# Substitutions in a nanobody designed against an MgsA domain protein

The target was a bacterial MgsA AAA+ ATPase C-terminal domain-containing protein.

Target sequence: MPDDGYESNSEMQQIFSEDQRDRQPSNNEINWSVVDKADAARRIVTRKLLNGGKLHTGEDFERAAFVFQHGDTPDDYLLAHTLAMVAIARGQSSAIWIAAATLDRYLDSIHQPQIYGTQFHTKPDEPATQEPYNRGLISDAVRRQLGVPSQAAQEEQRKQSGAERPHP

Starting nanobody, numbered sequentially rather than by an antibody scheme: QVQLVESGGGLVQPGGSLRLSCAASGFAFRFANMIWVRQAPGKGPEWIAYISGDTGEFRDDSTKGRFTISRDNAKNTLYLQMTSLKPEDTALYYCARERINYPGYAYRGPGTQVTVSS

In silico complex, binder last:
């Protein structure tokens, strides 16, 4: 499903820029009470754009997936995954990673083992954990095709205490 | 506006019991993963108990079963039932919201003091 002659939605671009800017500070400097409120407002506007048929390009759907990835409910994460799949179907290959991350977040939110290893739980006085994690479902060869780090690379990420992990 | 407010602390004798409460507002408490953390004077924060969002199907504690975490989503309240208290449990106890993929926790309350002494 390549582009149908539509340009990316400028309001969706602005929403995404704000979403990403809120996550620019170092992890311990993010003001989550402010960011969570802004995230909720962005989900409302993004849903209106979706329902009004205003999003068209793969870029639009990738950006919307990030907005719902930053939601609070299993339905938010499942919608984010669906939007990431739409983005991929429209030729947005950069959305492959967020498609993997959103499926893992959905699984985590319903207490099922993650598949790709993109979700890390941290505790104040312990190393991060990716458990529960069904590592054997896919190989590193499959992970490479999805842009997901190898098991060895993920283990190095896990050991770093989690302070500066990549954010989806 | 996000708030977490702990209560139920106090002075208790060794071997005693105490129930801590954490009243939550300003976020989707029902779906949030929640933790109890304690901090004793001169020590770093210590993870005590975890409960998963929604039904709380997954729970864990670092106290070998002496403390039980639970939640009441209708009341937006998190609990910690403490039993077999020891002097080394003396600390400021606070609840916090876990944020997956980010270090530590997103919010915490000011805490409630638990003192275990003869």
């Amino acid at each position: 499903m390549p582009d149908d002659g539509y340009e990316s939605n400028s309001e969706m671009q602005q929403i995404f820029s704000e979403d990403q800017r809120d996550r620019q500070p170092s992890n311990n400097e993010i003001n989550w009470s402010v960011v969570d409120k802004a995230d909720a407002a962005r989900r409302i506007v993004t849903r209106k754009l979706l329902n009004g048929g205003k999003l068209h390009t793969g870029e639009d759907f990738e950006r919307a997936a990030f907005v719902f990835q930053h939601g609070d409910t299993p339905d938010d994460y499942l919608l984010a995954h669906t939007l990431a799949m739409v983005a991929i179907a429209r030729g947005q290959s950069s959305a492959i990673w967020i498609a993997a991350a959103t499926l893992d977040r959905y699984l985590d939110s319903i207490h099922q083992p993650q598949i790709y290893g993109t979700q890390f739980h941290t505790k104040p006085d312990e190393p991060a954990t990716q458990e529960p994690y069904n590592r054997g479902l896919i190989s590193d060869a499959v992970r490479r095709q999805l842009g997901v780090p190898s098991q060895a690379a993920q283990e190095e990420q896990r050991k770093q205490s989690g302070a500066e992990r990549p954010h989806p | 506006q996000v708030q977490l407010v702990e209560s139920g602390g106090g002075l208790v004798q060794p071997g005693g019991s105490l129930r801590l409460s954490c009243a939550a507002s300003g976020f989707a408490f029902r779906f949030a993963n929640m933790i109890w953390v304690r901090q004793a004077p001169g020590k770093g924060p210590e993870w005590i108990a975890y409960i998963s969002g929604d039904t709380g199907e997954f729970r864990d504690d670092s106290t070998k079963g002496r403390f039980t975490i639970s939640r009441d989503n209708a009341k937006n309240t998190l609990y910690l039932q403490m039993t077999s208290l020891k002097p080394e449990d003396t600390a400021l106890y606070y609840c916090a919201r876990e944020r997956i993929n980010y270090p530590g926790y997103a919010y915490r309350g000011p805490g409630t003091q638990v003192t275990v002494s003869s």

Every structure, and every gain, loss or neutral effect, was computed rather than measured.

(1) The F31I variant was predicted to bind more weakly than the starting design, which remained the incumbent. Phe31, in the binder's CDR1, had rested against Thr73 and Pro74 of the target. With isoleucine, the nanobody adopted a different pose, in which residue 31 lay against target Ala153 and Gln157. The branched side chain may have suited the original site less well than the flat ring, although the changed pose made a local explanation uncertain.

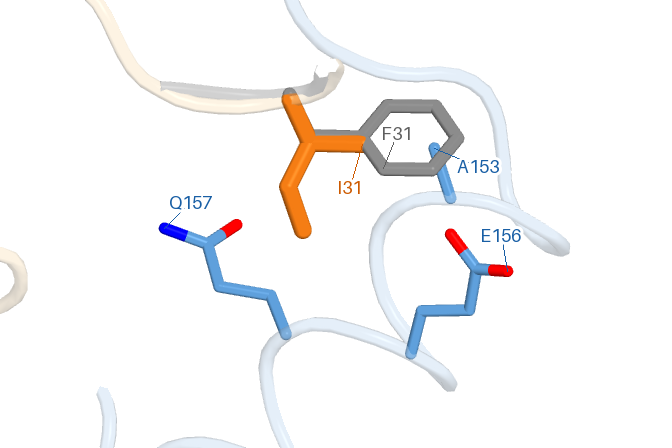
F31I near target Ala153, Glu156 and Gln157, with the old binder superposed on the new pose, the old side chain gray, the new one orange and target residues blue. Here and below, any dashes link polar atoms that lie close in one sampled model; the text counts only contacts that most of the models share.

(2) With G56P in CDR2, the binder was expected to bind the target better, and the substitution was carried forward. Neither glycine nor proline made a persistent contact. Elsewhere, binder Trp47 and Ser52 gained hydrogen bonds to target Glu126 and His111, respectively, while the losses included a salt bridge from binder Arg97 to target Asp36. Proline restricts the backbone, so it may have acted indirectly by shaping the loop.

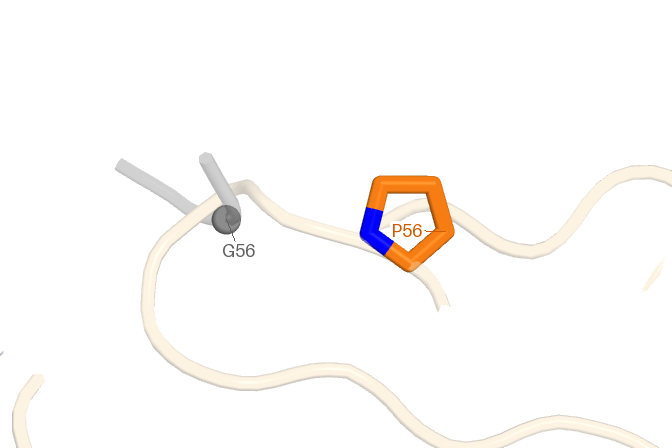
G56P, with the old binder superposed on the new pose and no target residue near enough to draw.

(3) Variant I35L behaved in the model much like the incumbent and was not retained. Both side chains at this CDR1 position packed against target Lys123, and binder Ile100 gained a contact with target Arg105. The site apparently accepted either aliphatic isomer.

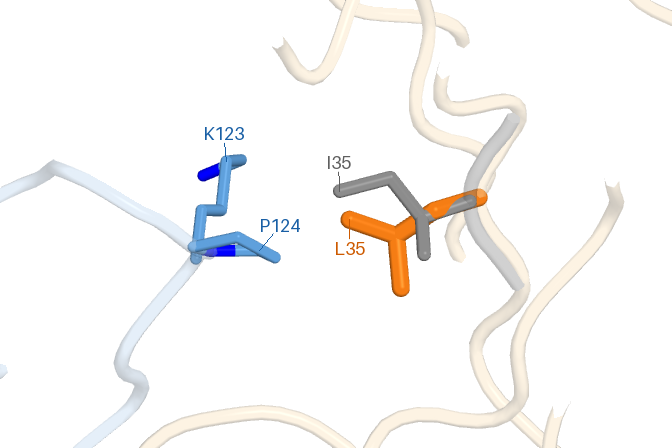
I35L beside target Lys123 and Pro124.

(4) In the model, N33L appeared to leave the binder far worse at binding the target, and it was discarded. Asn33 of CDR1 had only grazed target Asp108, His111 and His121, and leucine grazed His121 alone. Binder Glu57 also lost its salt bridge to target Lys123, and binder Trp47 its packing against target Pro124. A hydrophobic side chain may have fitted poorly in these polar surroundings and disturbed neighbouring contacts.

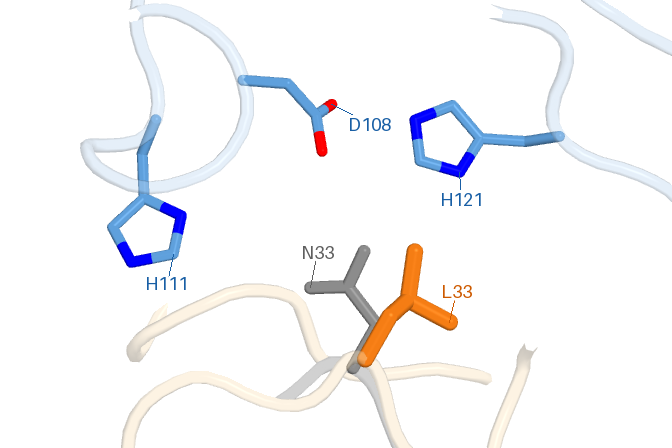
N33L with target Asp108, His111 and His121.

(5) Set against the incumbent, the N101Q variant was predicted to bind about equally well and was not adopted. Asn101 of CDR3 had formed hydrogen bonds with the target backbone at Thr118 and Phe120. The longer glutamine bonded instead to target Arg23 and the backbone of His70, and through its own backbone to Arg105. The adjacent binder Ile100 also changed partners. The new polar contacts seem to have compensated for those lost.

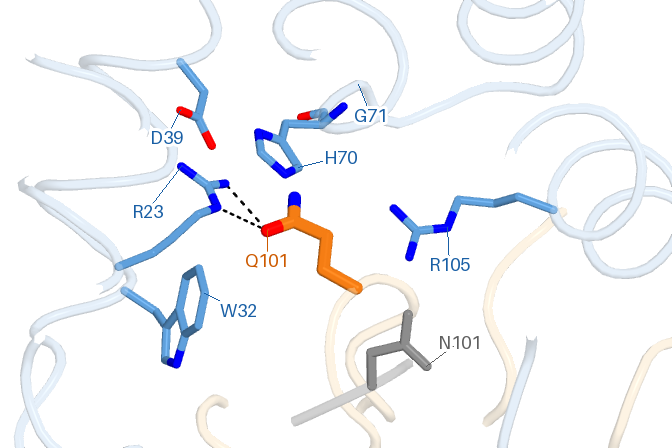
N101Q near target Arg23, His70 and Arg105, with the old binder superposed on the new pose.

(6) With F31R in place, predicted binding was far worse, and the incumbent stood. Arginine kept the contact with target Pro74 but lost the one with Thr73. Although target Asp72 lay nearby, no salt bridge formed, which suggested that a charge had entered the interface without a partner to offset its desolvation.

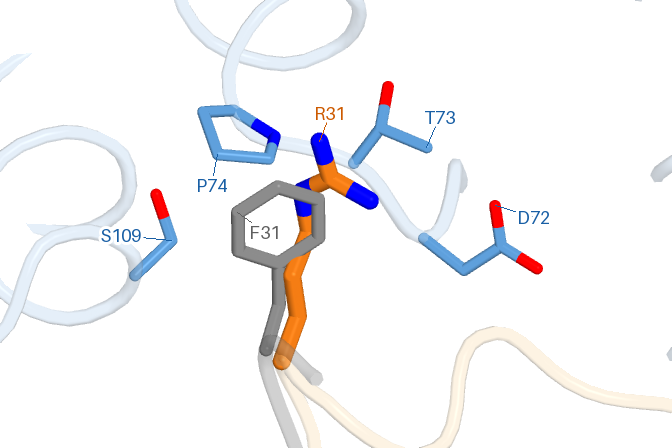
F31R with target Asp72, Thr73, Pro74 and Ser109.

(7) Variant R99W+I100Y behaved as a weaker binder in the model and was set aside. In CDR3, Arg99 had lain against target Trp32 and formed a salt bridge with Asp36, whereas the uncharged tryptophan merely brushed Asp36. Tyr100 packed against target Arg105 in place of Asp108, Gln119 and His121, and binder Asn101 exchanged its bonds to the target backbone for one to Arg105. Losing the charge pair was a plausible cost, but the two effects could not be separated.

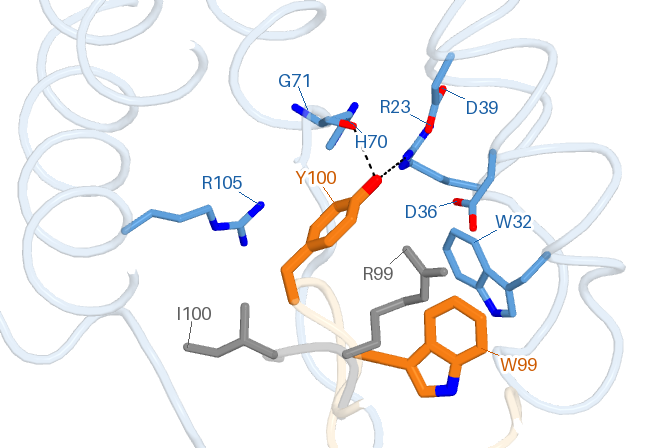
R99W+I100Y among target residues including Trp32, Asp36 and Arg105.

(8) In the model, N33L+N101Y appeared to weaken binding severely, and neither substitution was kept. The variant could not be placed reliably on the target, so its contacts offered no explanation. Because N33L alone had already been very unfavourable, the result said little about tyrosine at position 101.

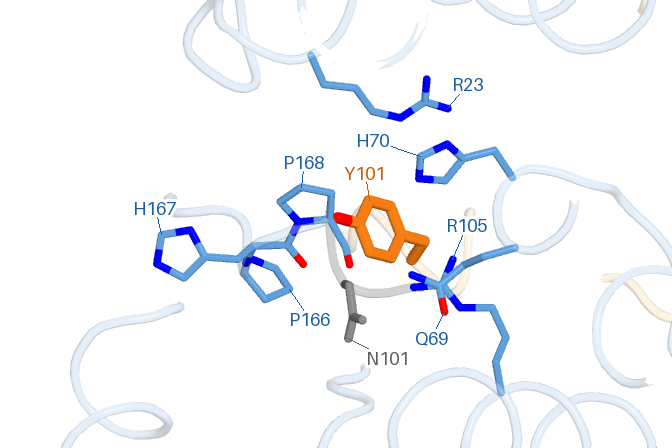
N101Y near target Arg23, His70 and Arg105, with the double variant superposed on the earlier design's pose.

(9) Relative to the incumbent, the F31K variant was predicted to bind far more weakly and was rejected. Like arginine, lysine touched target Pro74, lost Thr73 and formed no salt bridge. Together, the two results suggested that this site tolerated long, positively charged side chains poorly.

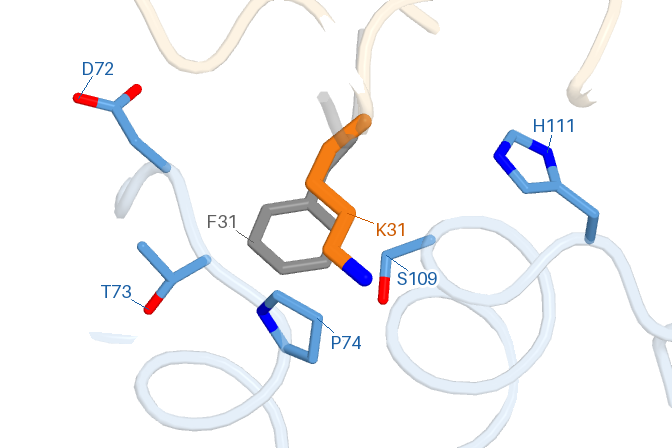
F31K with target Asp72, Thr73, Pro74, Ser109 and His111.

(10) With F31S+T55R in place, the binder was expected to bind better, and it became the incumbent. Ser31 gave up the ring's contacts with target Thr73 and Pro74, instead lying against Ser109 and hydrogen bonding to its backbone. In CDR2, where Thr55 had made no lasting contact, Arg55 bonded to the backbone of target His111. The backbone of binder Arg30 also gained a bond to His111, while binder Asn101 lost its bond to target Thr118. The added polar contacts may explain the gain, which could not be assigned to either substitution alone.

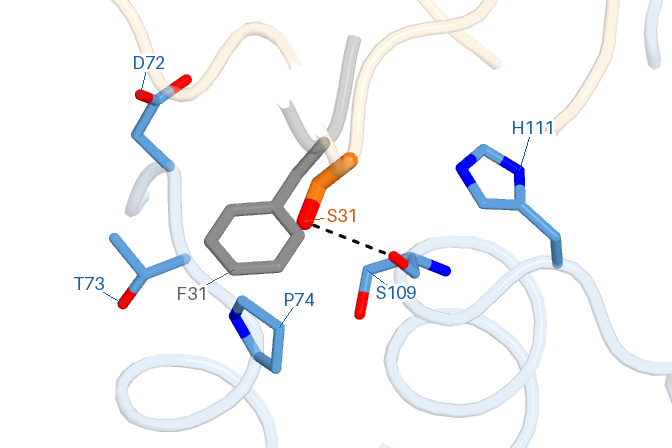
The F31S substitution with target Thr73, Pro74, Ser109 and His111.

(11) Variant A28S behaved computationally as a binder roughly equivalent to the incumbent, so alanine stayed. Both CDR1 residues packed against target Asp72 and bonded to it through their backbone. Such a bond needs no particular side chain, and the added hydroxyl found no target partner.

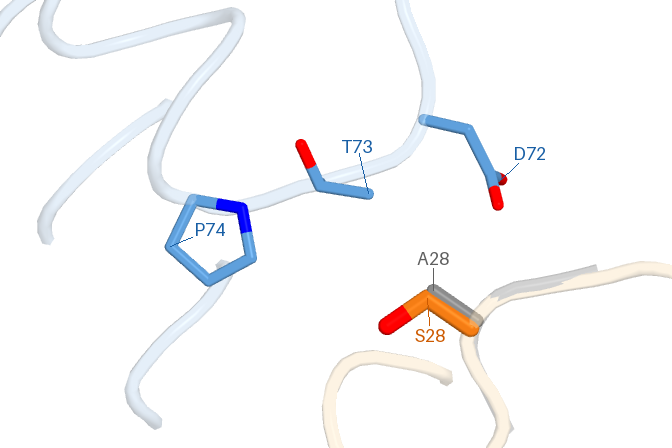
A28S beside target Asp72, Thr73 and Pro74.

(12) In the model, G53R appeared to leave the binder much less able to bind, and glycine was retained. The backbone of Gly53, in CDR2, had formed a hydrogen bond with target His111. Arginine only packed against that histidine, and binder Ser52 and Arg55 lost their bonds to it as well, although Asn101 regained its bond to target Thr118. The absence of a side chain probably let the loop fit closely around His111.

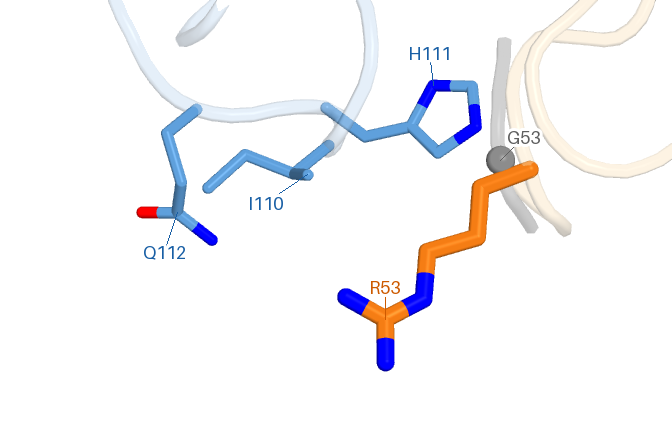
G53R with target Ile110, His111 and Gln112.

(13) The S31Y variant and the incumbent were predicted to bind about equally, and serine was kept. Tyrosine restored aromatic packing against target Thr73 and Pro74 at the expense of the Ser109 contacts. Binder Ala28 and Arg30 lost their bonds to the target, while Asn101 and Tyr107 gained bonds to its backbone. Position 31 thus seemed to allow two comparable arrangements, a further reason not to credit serine alone for step 10.

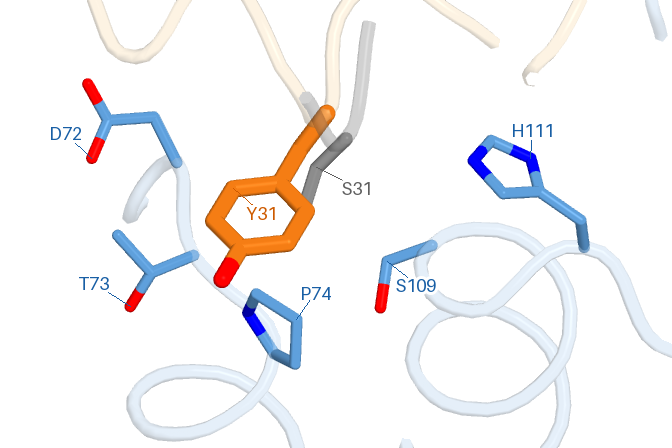
S31Y with target Asp72, Thr73, Pro74 and Ser109.

(14) With I100Y in place, computed binding was far worse, and the substitution was dropped. Tyrosine kept isoleucine's contacts with target Asp108 and His121, exchanged Gln119 for Arg105 and added a hydrogen bond to Asp108. Elsewhere, however, binder Ala106 lost its packing against target Trp32, binder Tyr107 its bond to the Trp32 backbone, and binder Ile35 its contact with target Lys123. The larger ring may have made its local contacts at the cost of the wider fit.

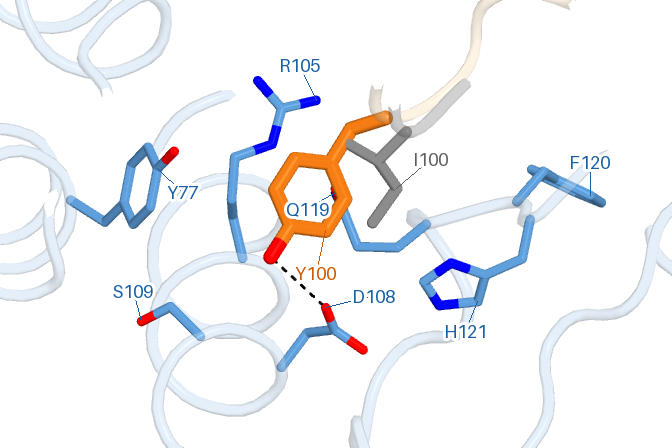
I100Y among target Arg105, Asp108, Gln119 and His121.

(15) Variant A32S behaved as an improved binder in the model and became the incumbent. This CDR1 residue scarcely reached target His111 before or after, so its own contacts did not explain the gain. Binder Ser31 acquired packing against target Pro74 and binder Tyr50 a hydrogen bond to target His121, while binder Tyr107 lost contact with target Ser33. A small adjustment of the loops was a possible cause.

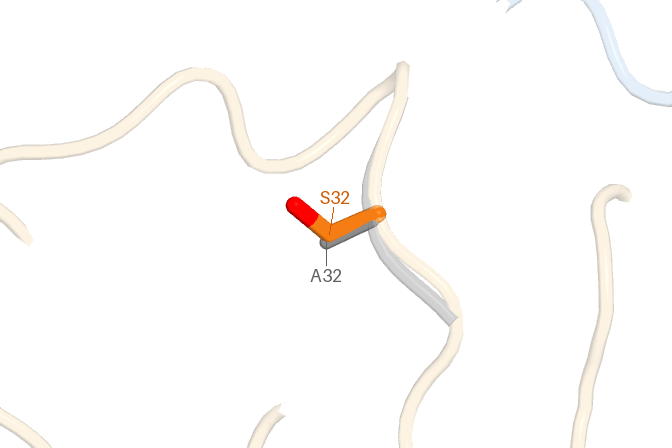
A32S, with no target residue near enough to draw.

(16) In the model, N101I appeared to leave the binder worse at binding, and it was not carried forward. Asn101 had formed hydrogen bonds with target Gln119 and the backbone of Phe120, whereas isoleucine simply rested against His70 and Arg105. The contacts gained in step 15 also disappeared. Glutamine had made a similar move without penalty in step 5 but had formed replacement bonds, suggesting that hydrogen bonding mattered more here than the particular partner.

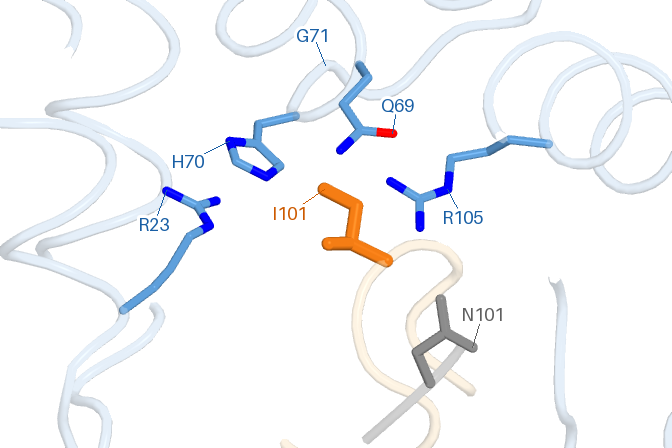
N101I near target Arg23, His70 and Arg105, with the old binder superposed on the new pose.

(17) Compared with the incumbent, the Y50Q+E98H variant was predicted to bind far more weakly and was rejected. Tyr50 of CDR2 and Glu98 of CDR3 had both formed hydrogen bonds with target His121. The tyrosine had also packed against target Lys123, and the glutamate had bonded to the backbone of Thr122. No dependable pose emerged for the variant, so disruption of this network remained an inference, and neither substitution could be singled out.

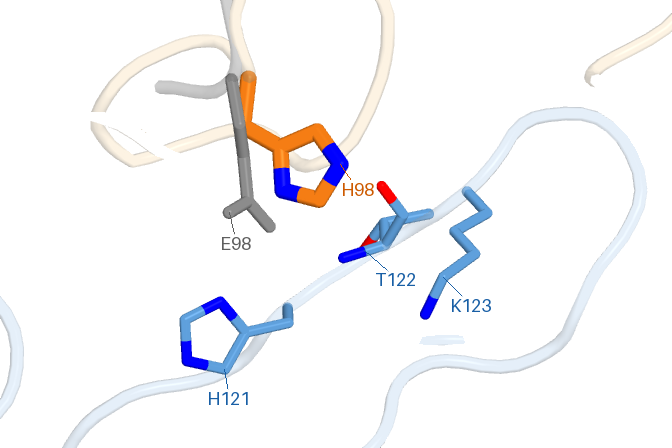
E98H beside target His121, Thr122 and Lys123, with the double variant superposed on the earlier design's pose.

The best design overall carried F31S+A32S+T55R+G56P. It was predicted to bind far better than the starting nanobody, and its interface was modelled with confidence.

Final sequence: QVQLVESGGGLVQPGGSLRLSCAASGFAFRSSNMIWVRQAPGKGPEWIAYISGDRPEFRDDSTKGRFTISRDNAKNTLYLQMTSLKPEDTALYYCARERINYPGYAYRGPGTQVTVSS

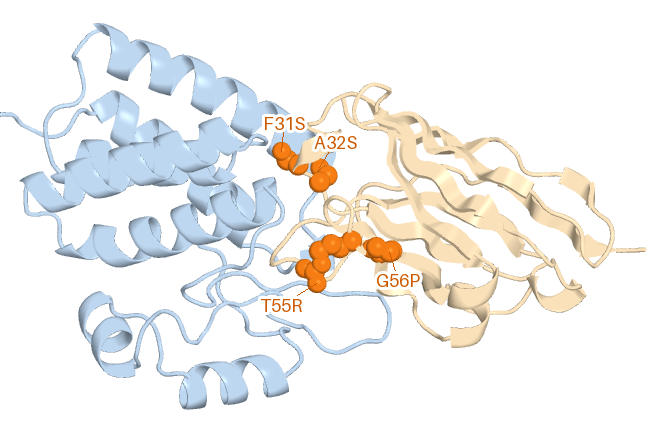
The whole final complex, with the target pale blue, the binder pale orange and the side chains that differ from the start as orange spheres.

The predictions favoured a binder whose CDR3 spanned the target from Trp32 and Asp36 to the loop running from Gln119 to Pro124. Binder Arg99 supplied a positive charge for Asp36, while Tyr102, Ala106 and Tyr107 packed around Trp32, although none of these was varied alone. Position 100 favoured isoleucine over the larger tyrosine, and position 101 a polar amide. Binder Glu98 and Tyr50 bonded to target His121, with Trp47, Glu57 and an aliphatic residue 35 engaging target Lys123.

Around target Ser109 and His111, the predictions favoured small or polar binder residues: serine at 32, asparagine at 33 and glycine at 53, supported by proline at 56. With Arg55 present, either serine or tyrosine served at 31. The substitutions to avoid were a positive charge or isoleucine at 31, leucine at 33, arginine at 53, tyrosine at 100, isoleucine at 101 and the pair Y50Q+E98H. All the predicted gains came from adjusting CDR1 and CDR2 while leaving the CDR3 sequence intact.